A lysine on a short helix of the target, a ParB-like nuclease domain protein from Planctomycetia, lay at the center of the site modelled for this nanobody. All structures and effects described here came from computational prediction, and real binding may differ.

Target sequence: MTQRIDRTTQRVGDRYHVWHTPRLWEQTKDYPVVEVEIASLKHLDVVCWFRDSHPATLRNVAAHFVRMQEADERIPILLDPNGQIFDGAHRVAEAMAAGKTTIRAVQLRRVPPPDEVVDSID

Starting nanobody sequence: QVQLVESGGGLVQAGGSLRLSCAASGFTISENAMHWYRQAPGKEREWVAAISLDGIFTHYADSVKGRFTISRDNAKNTVYLQMNSLKPEDTAVYYCNVLKSEDEETFQDYWGQGTQVTVSA

In silico complex, binder last:
Amino acid sequence: MTQRIDRTTQRVGDRYHVWHTPRLWEQTKDYPVVEVEIASLKHLDVVCWFRDSHPATLRNVAAHFVRMQEADERIPILLDPNGQIFDGAHRVAEAMAAGKTTIRAVQLRRVPPPDEVVDSID
Amino acid sequence: QVQLVESGGGLVQAGGSLRLSCAASGFTISENAMHWYRQAPGKEREWVAAISLDGIFTHYADSVKGRFTISRDNAKNTVYLQMNSLKPEDTAVYYCNVLKSEDEETFQDYWGQGTQVTVSA
């Protein structure tokens, strides 16, 4: 899950796969928007955002809080083919904080090849 | 090795009840949220229920709310799904599921083999 405005990332082995989100939206522009139960999103209960190179300091937590406050709920999140978060973790966190039980999503039918593979996302 | 084994499925008439069990081994469920899913013939797998690691928060799909109850017994390393007021539409293979952290930002999804529930009219 990425923190950057135009990217989403996943760790694969010791490296990170990076997708450019404008490209993902172009690829999914005609896909249906669906309502999903937030509680079905398994990433709610595993550690995200924070790692040894980006620990949960007050500064880093506050930065994520700002990202949540700036999230636009009108923009659906992206789900992978298994129905789990691909992009939009801050939108999910904001929806949860607002007491919502569902969120609008578009589901990928396959995980496309990454646009980049990098050693670090910091 | 992580395993999830479901049991308690069977044939039941509409209006009846079943209790499913999911016995976990290779990890302790006390550190994980646990989920139930189901898959009816010809349909995609759908989420049914979730329970938080401490059992305080439970959540259900609208289609089962008020009829199904998820629970956990951490001492027995087991998750349950009590299914009441069963309908033919509940007919499916039911799966227990956990997403576990393996390393920083690395996760692995574990599924059981499933247990068949058949609800006759």

Residues were numbered sequentially along each chain, not by an antibody scheme. The lysine, target K42, was met by nanobody H35, N97, L99 and D109. Nanobody W47 and H59 lay against nearby target A39, while the middle of CDR3 reached target R11, R51 and D52. Each candidate was made from the best design so far, the parent, and compared with it. All substitutions were in the nanobody.

## Candidate 1: L99H and D109N

In CDR3, L99 rested against target K42, H43 and V46, and D109 formed a salt bridge with K42. With L99H and D109N, the candidate ranked far lower and was dropped. No reliable complex emerged. A more polar side chain at 99 or the lost charge at 109 could have been responsible.

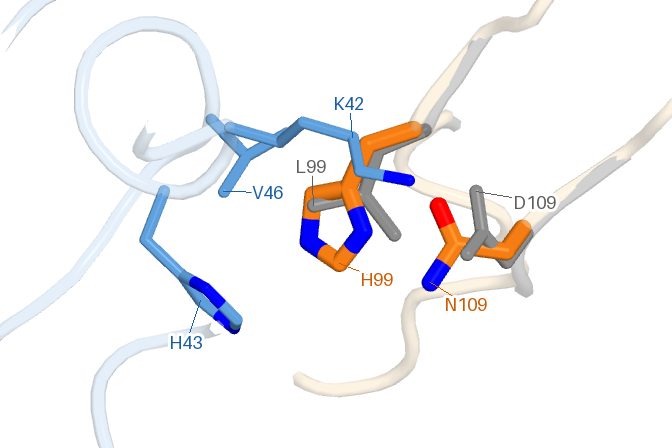
L99H and D109N overlaid on the parent's pose near target K42, H43 and V46, with old side chains gray, new ones orange and target residues blue. Here and below, any dashes link polar atoms that lie close in one sampled model; the discussion ignores those that don't recur across predictions.

## Candidate 2: H59F and E104D

H59F altered a CDR2 contact with target A39. E104D shortened a CDR3 residue that hydrogen-bonded to target R11 through its own backbone and to the backbone of D52, touching R51 and the like-charged D52. Predicted binding was weaker, and the parent stayed. F59 still touched A39, but D104 lost the bond and packing with D52, probably for lack of reach. New CDR3 contacts with target V47 and R11 did not make up the deficit.

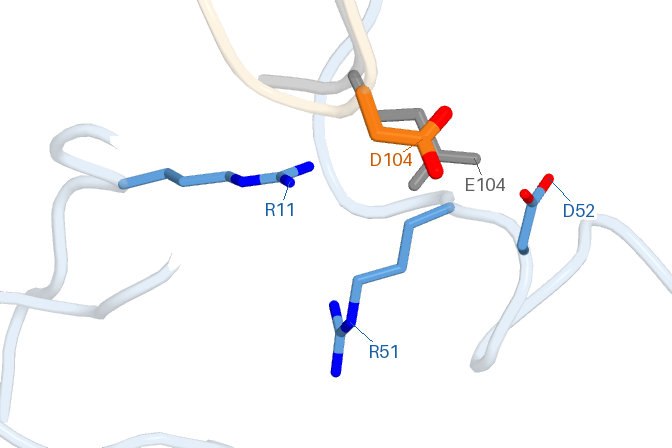
E104D beside target R11, R51 and D52.

## Candidate 3: H59F

H59F was next tested alone, replacing the histidine against target A39. Computed binding went down sharply, leaving no dependable pose, and the candidate was discarded. Phenylalanine is larger and lacks histidine's polar nitrogens, which may have mattered here. The contacts did not explain why it fared less badly alongside E104D.

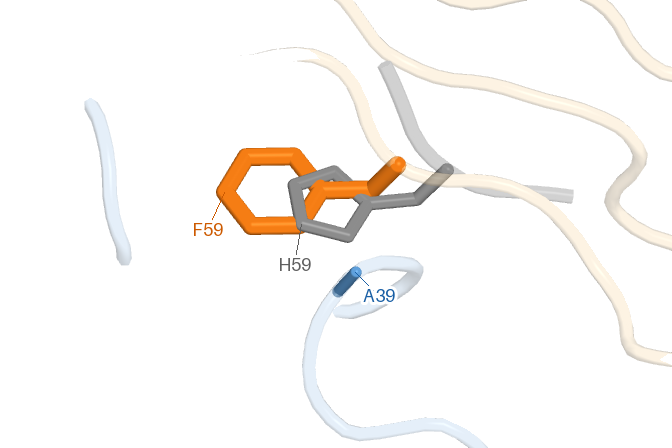
H59F beside target A39.

## Candidate 4: E104R and D109P

E104R reversed the charge next to target R51 and D52, and D109P removed the salt-bridge partner of target K42. The pair was predicted to diminish binding severely and was not kept. The binding mode became uncertain. Arginine could complement D52 but would face R11 and R51, while proline would also constrain the loop's backbone.

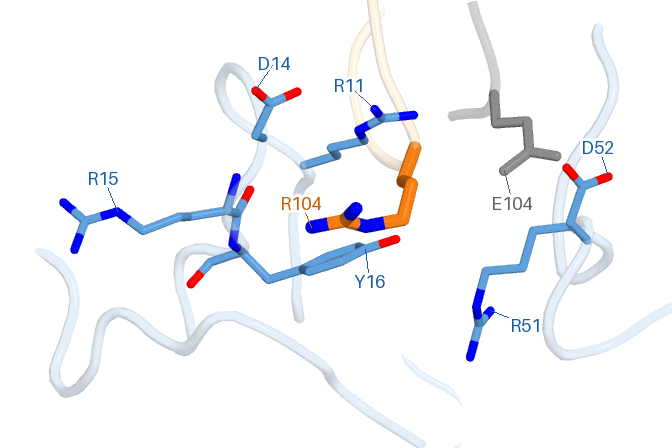
E104R overlaid on the parent's pose near target R11, Y16, R51 and D52.

## Candidate 5: S101A and F107M

In CDR3, S101 only grazed target V46 and V47, whereas F107 lay against H43 and V46. Combining S101A with F107M gave a much lower ranking, so the parent remained. No trustworthy interface was modelled. Flexible methionine may have been a poor replacement for a flat ring, although the lost serine hydroxyl could also have contributed.

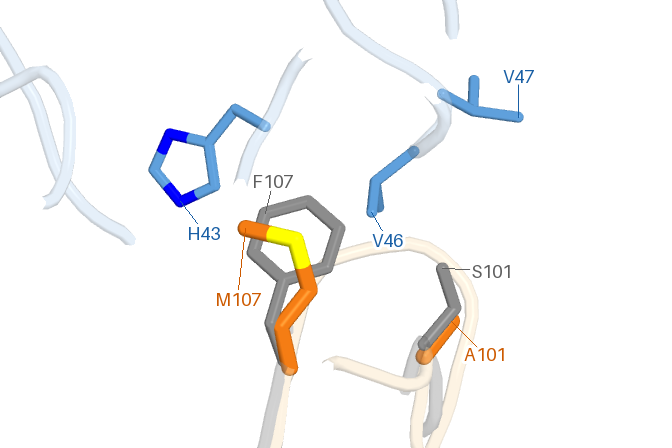
F107M and S101A near target H43, V46 and V47.

## Candidate 6: L99W and D109W

L99W and D109W placed tryptophans where leucine had touched target K42, H43 and V46 and aspartate had paired with K42. Predicted binding was far weaker, and both were rejected. The nanobody had no well-defined placement. The large rings may have crowded the lysine while depriving it of a countercharge.

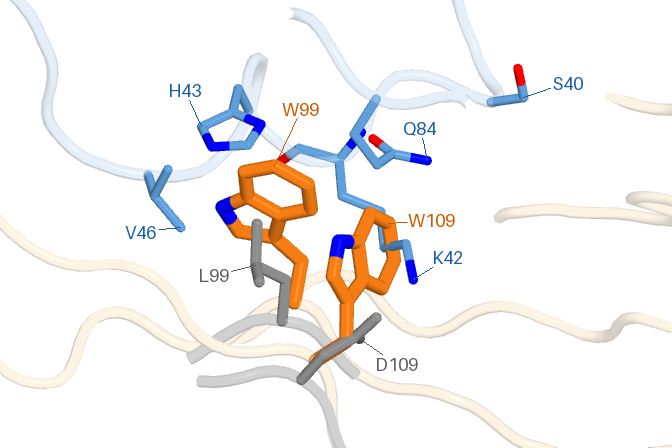
L99W and D109W overlaid on the parent's pose near target K42, H43 and V46.

## Candidate 7: S101L and E105I

S101L enlarged the serine at the edge of target V46 and V47. E105I replaced a CDR3 glutamate that lay against target R11, Y16 and R51 and formed a salt bridge with R51. The candidate ranked well below the parent and was set aside. Its pose was unreliable. Leucine offers no side-chain hydrogen bond, and isoleucine, branched next to the backbone, may have fitted the loop poorly.

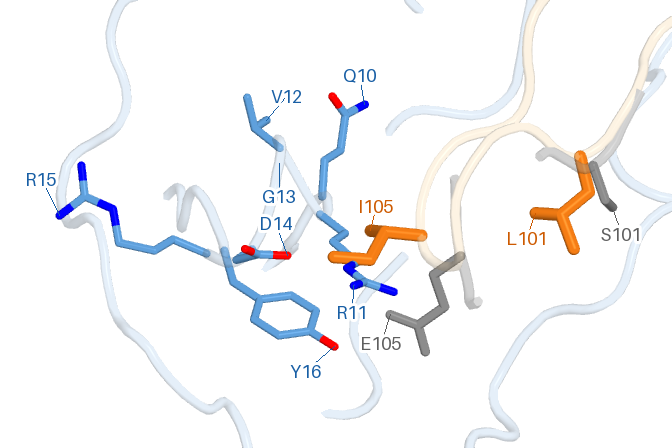
E105I and S101L overlaid on the parent's pose, with target residues Q10 to Y16.

## Candidate 8: L99I and D103L

L99I reshaped the side chain against target K42, H43 and V46, while D103L removed a CDR3 salt bridge with target R11. Computed binding fell steeply, and the parent was retained. With no credible complex to inspect, either the shifted branch or the missing charge was a possible cause.

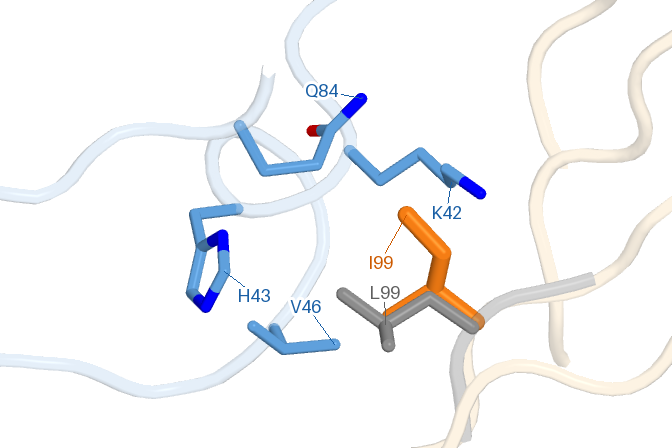
L99I overlaid on the parent's pose near target K42, H43, V46 and Q84.

## Candidate 9: D103L

D103L alone replaced the aspartate paired with target R11. It too ranked far lower and was abandoned. Again no convincing pose formed, so this substitution could have accounted for the previous result without L99I. Leucine resembles aspartate in shape, which suggested that R11 needed a charged or polar partner here.

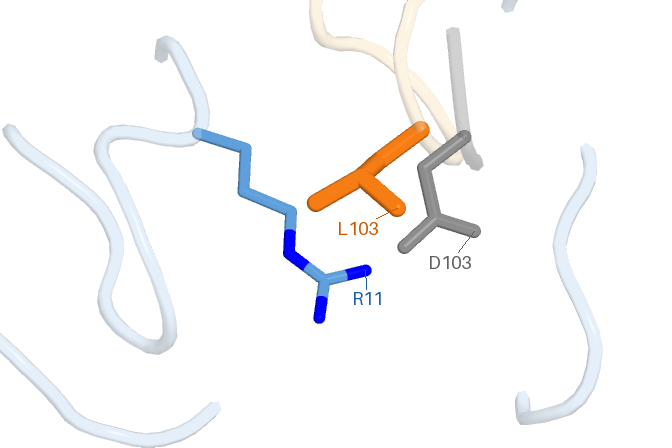
D103L beside target R11.

## Candidate 10: S101Q and E105M

S101Q lengthened the residue skimming target V46 and V47, and E105M removed the charge paired with target R51. Together they were predicted to boost binding, and the candidate became the parent.

Q101 settled against both valines and hydrogen-bonded to the V47 backbone. M105 gave up R51 but kept R11 and Y16 and reached target I121. Nanobody Y37 gained contact with K42, while L99 lost V46 and E104 lost its backbone bond to R11. Long, initially unbranched side chains may have suited both positions better than the earlier leucine and isoleucine, though neither substitution was tested alone.

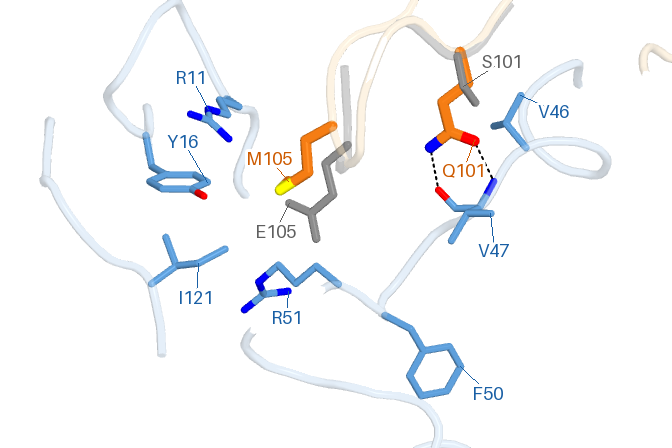
E105M and S101Q near target R11, Y16, V46, V47, R51 and I121.

## Candidate 11: N97D and L99G

N97D added a charge to a CDR3 residue that touched and hydrogen-bonded to target K42, and L99G removed the side chain against K42 and H43. Predicted binding was much weaker than the new parent's, so neither was adopted. The complex was poorly defined. Glycine probably left a gap and loosened the loop, masking any benefit from an acid beside the lysine.

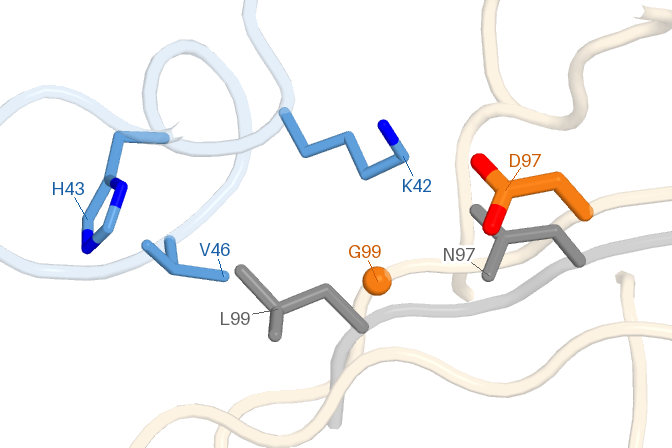
L99G and N97D near target K42, H43 and V46.

## Candidate 12: E104T and D109K

E104T shortened the residue that touched target R51 and bonded to the D52 backbone. D109K reversed the charge facing target K42. The ranking dropped a long way, and the parent stood. No reliable pose remained. Repulsion between the lysines was a plausible cause, as was threonine's short reach.

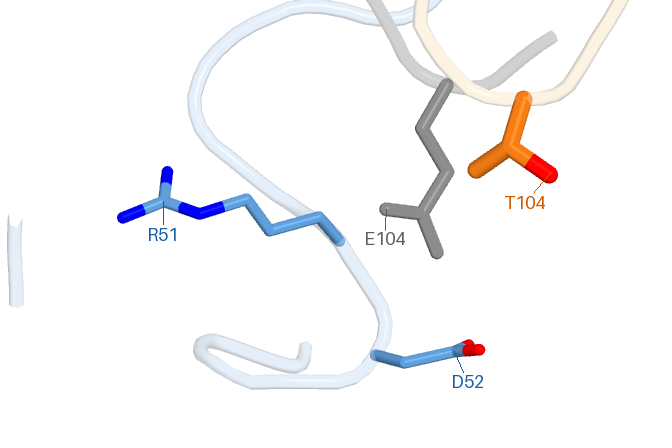
E104T overlaid on the parent's pose near target R51 and D52.

## Candidate 13: L99I and Q101T

L99I altered the contact with target K42 and H43, and Q101T shortened the glutamine that lay on V46 and V47 and bonded to the latter's backbone. Computed binding went down heavily, and the pair was discarded. The interface could not be placed with confidence. Threonine may have fallen short of V47, and both new residues branch near the backbone, possibly distorting CDR3.

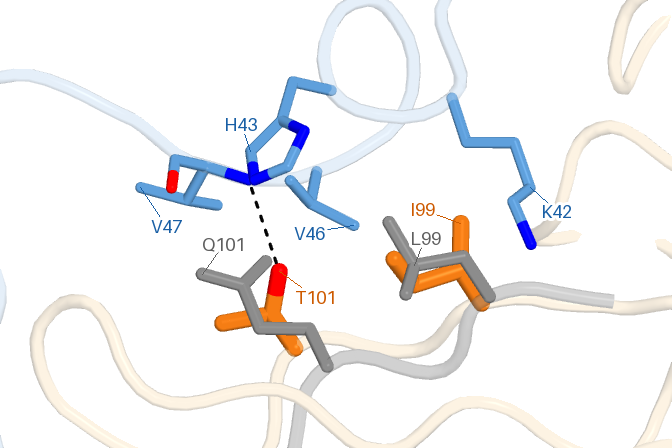
Q101T and L99I near target K42, H43, V46 and V47.

## Candidate 14: A50T and D109I

A50T enlarged a CDR2 residue in marginal contact with target A39, while D109I removed the salt bridge to target K42. This candidate ranked far below the parent and went no further. It yielded no dependable complex. As with every replacement of D109, loss of the ion pair was a likely factor, though crowding by threonine was also possible.

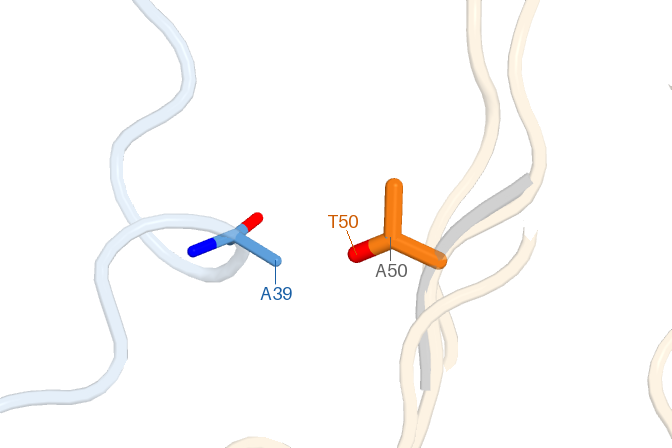
A50T overlaid on the parent's pose near target A39.

## Candidate 15: A33G

A33G deleted the CDR1 methyl group that rested on target D45. Predicted binding was stronger, and the substitution was carried forward. G33 hardly reached D45, but nanobody L53 now lay against that residue and H35 gained contact with target S40. Removing the methyl apparently let its neighbors approach the helix more closely.

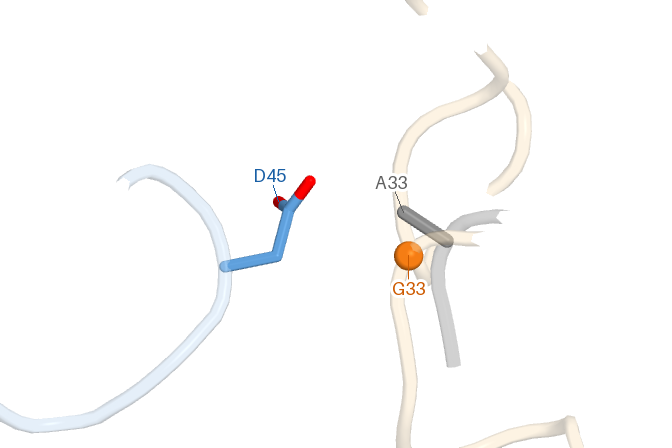
A33G beside target D45.

## Candidate 16: N32A and T106I

N32A changed a CDR1 residue with no persistent target contact, and T106I changed a CDR3 residue that brushed target R11. The candidate ranked higher and replaced the parent. A32 stayed clear of the target, while I106 packed against R11, alongside M105, and the L53 backbone gained a hydrogen bond to target D45. Isoleucine probably suited the arginine's hydrocarbon stem, but an indirect effect of N32A could not be excluded.

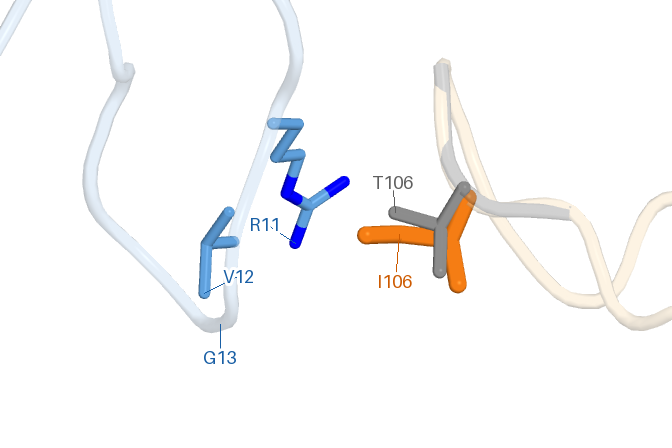
T106I near target R11, V12 and G13.

## The final design

Candidate 16 was the best overall, carrying N32A, A33G, S101Q, E105M and T106I. It ranked far above the starting nanobody, with a confidently modelled interface in which the L99 contact with target V46 and the E104 bond to target R11 had returned.

Final sequence: QVQLVESGGGLVQAGGSLRLSCAASGFTISEAGMHWYRQAPGKEREWVAAISLDGIFTHYADSVKGRFTISRDNAKNTVYLQMNSLKPEDTAVYYCNVLKQEDEMIFQDYWGQGTQVTVSA

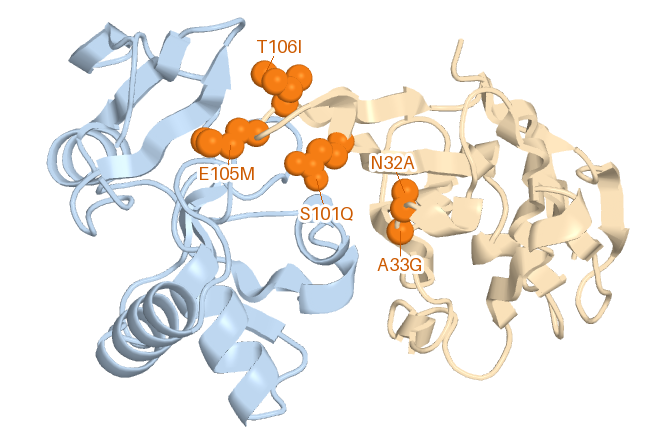
The final complex, with the target pale blue, the nanobody pale orange and side chains that differ from the start as orange spheres.

## What the target favored

The predictions favored surrounding target K42 with an acid at nanobody position 109, a hydrogen-bonding asparagine at 97, and packing from H35, Y37 and L99. Target R11 was best served by an acid at 103 with nonpolar side chains at 105 and 106, making the salt bridge from 105 to R51 dispensable. Target H43, V46 and V47 suited L99, F107 and a long polar residue at 101, and the D52 backbone suited the reach of E104. Along the helix, the models preferred W47 and H59 against target A39, and glycine at 33 with L53 against target D45.

The clearest substitutions to avoid were D103L and H59F, each of which sharply weakened predicted binding alone. Every candidate that replaced L99, E104, F107 or D109 also ranked lower, although those positions were only ever changed in pairs.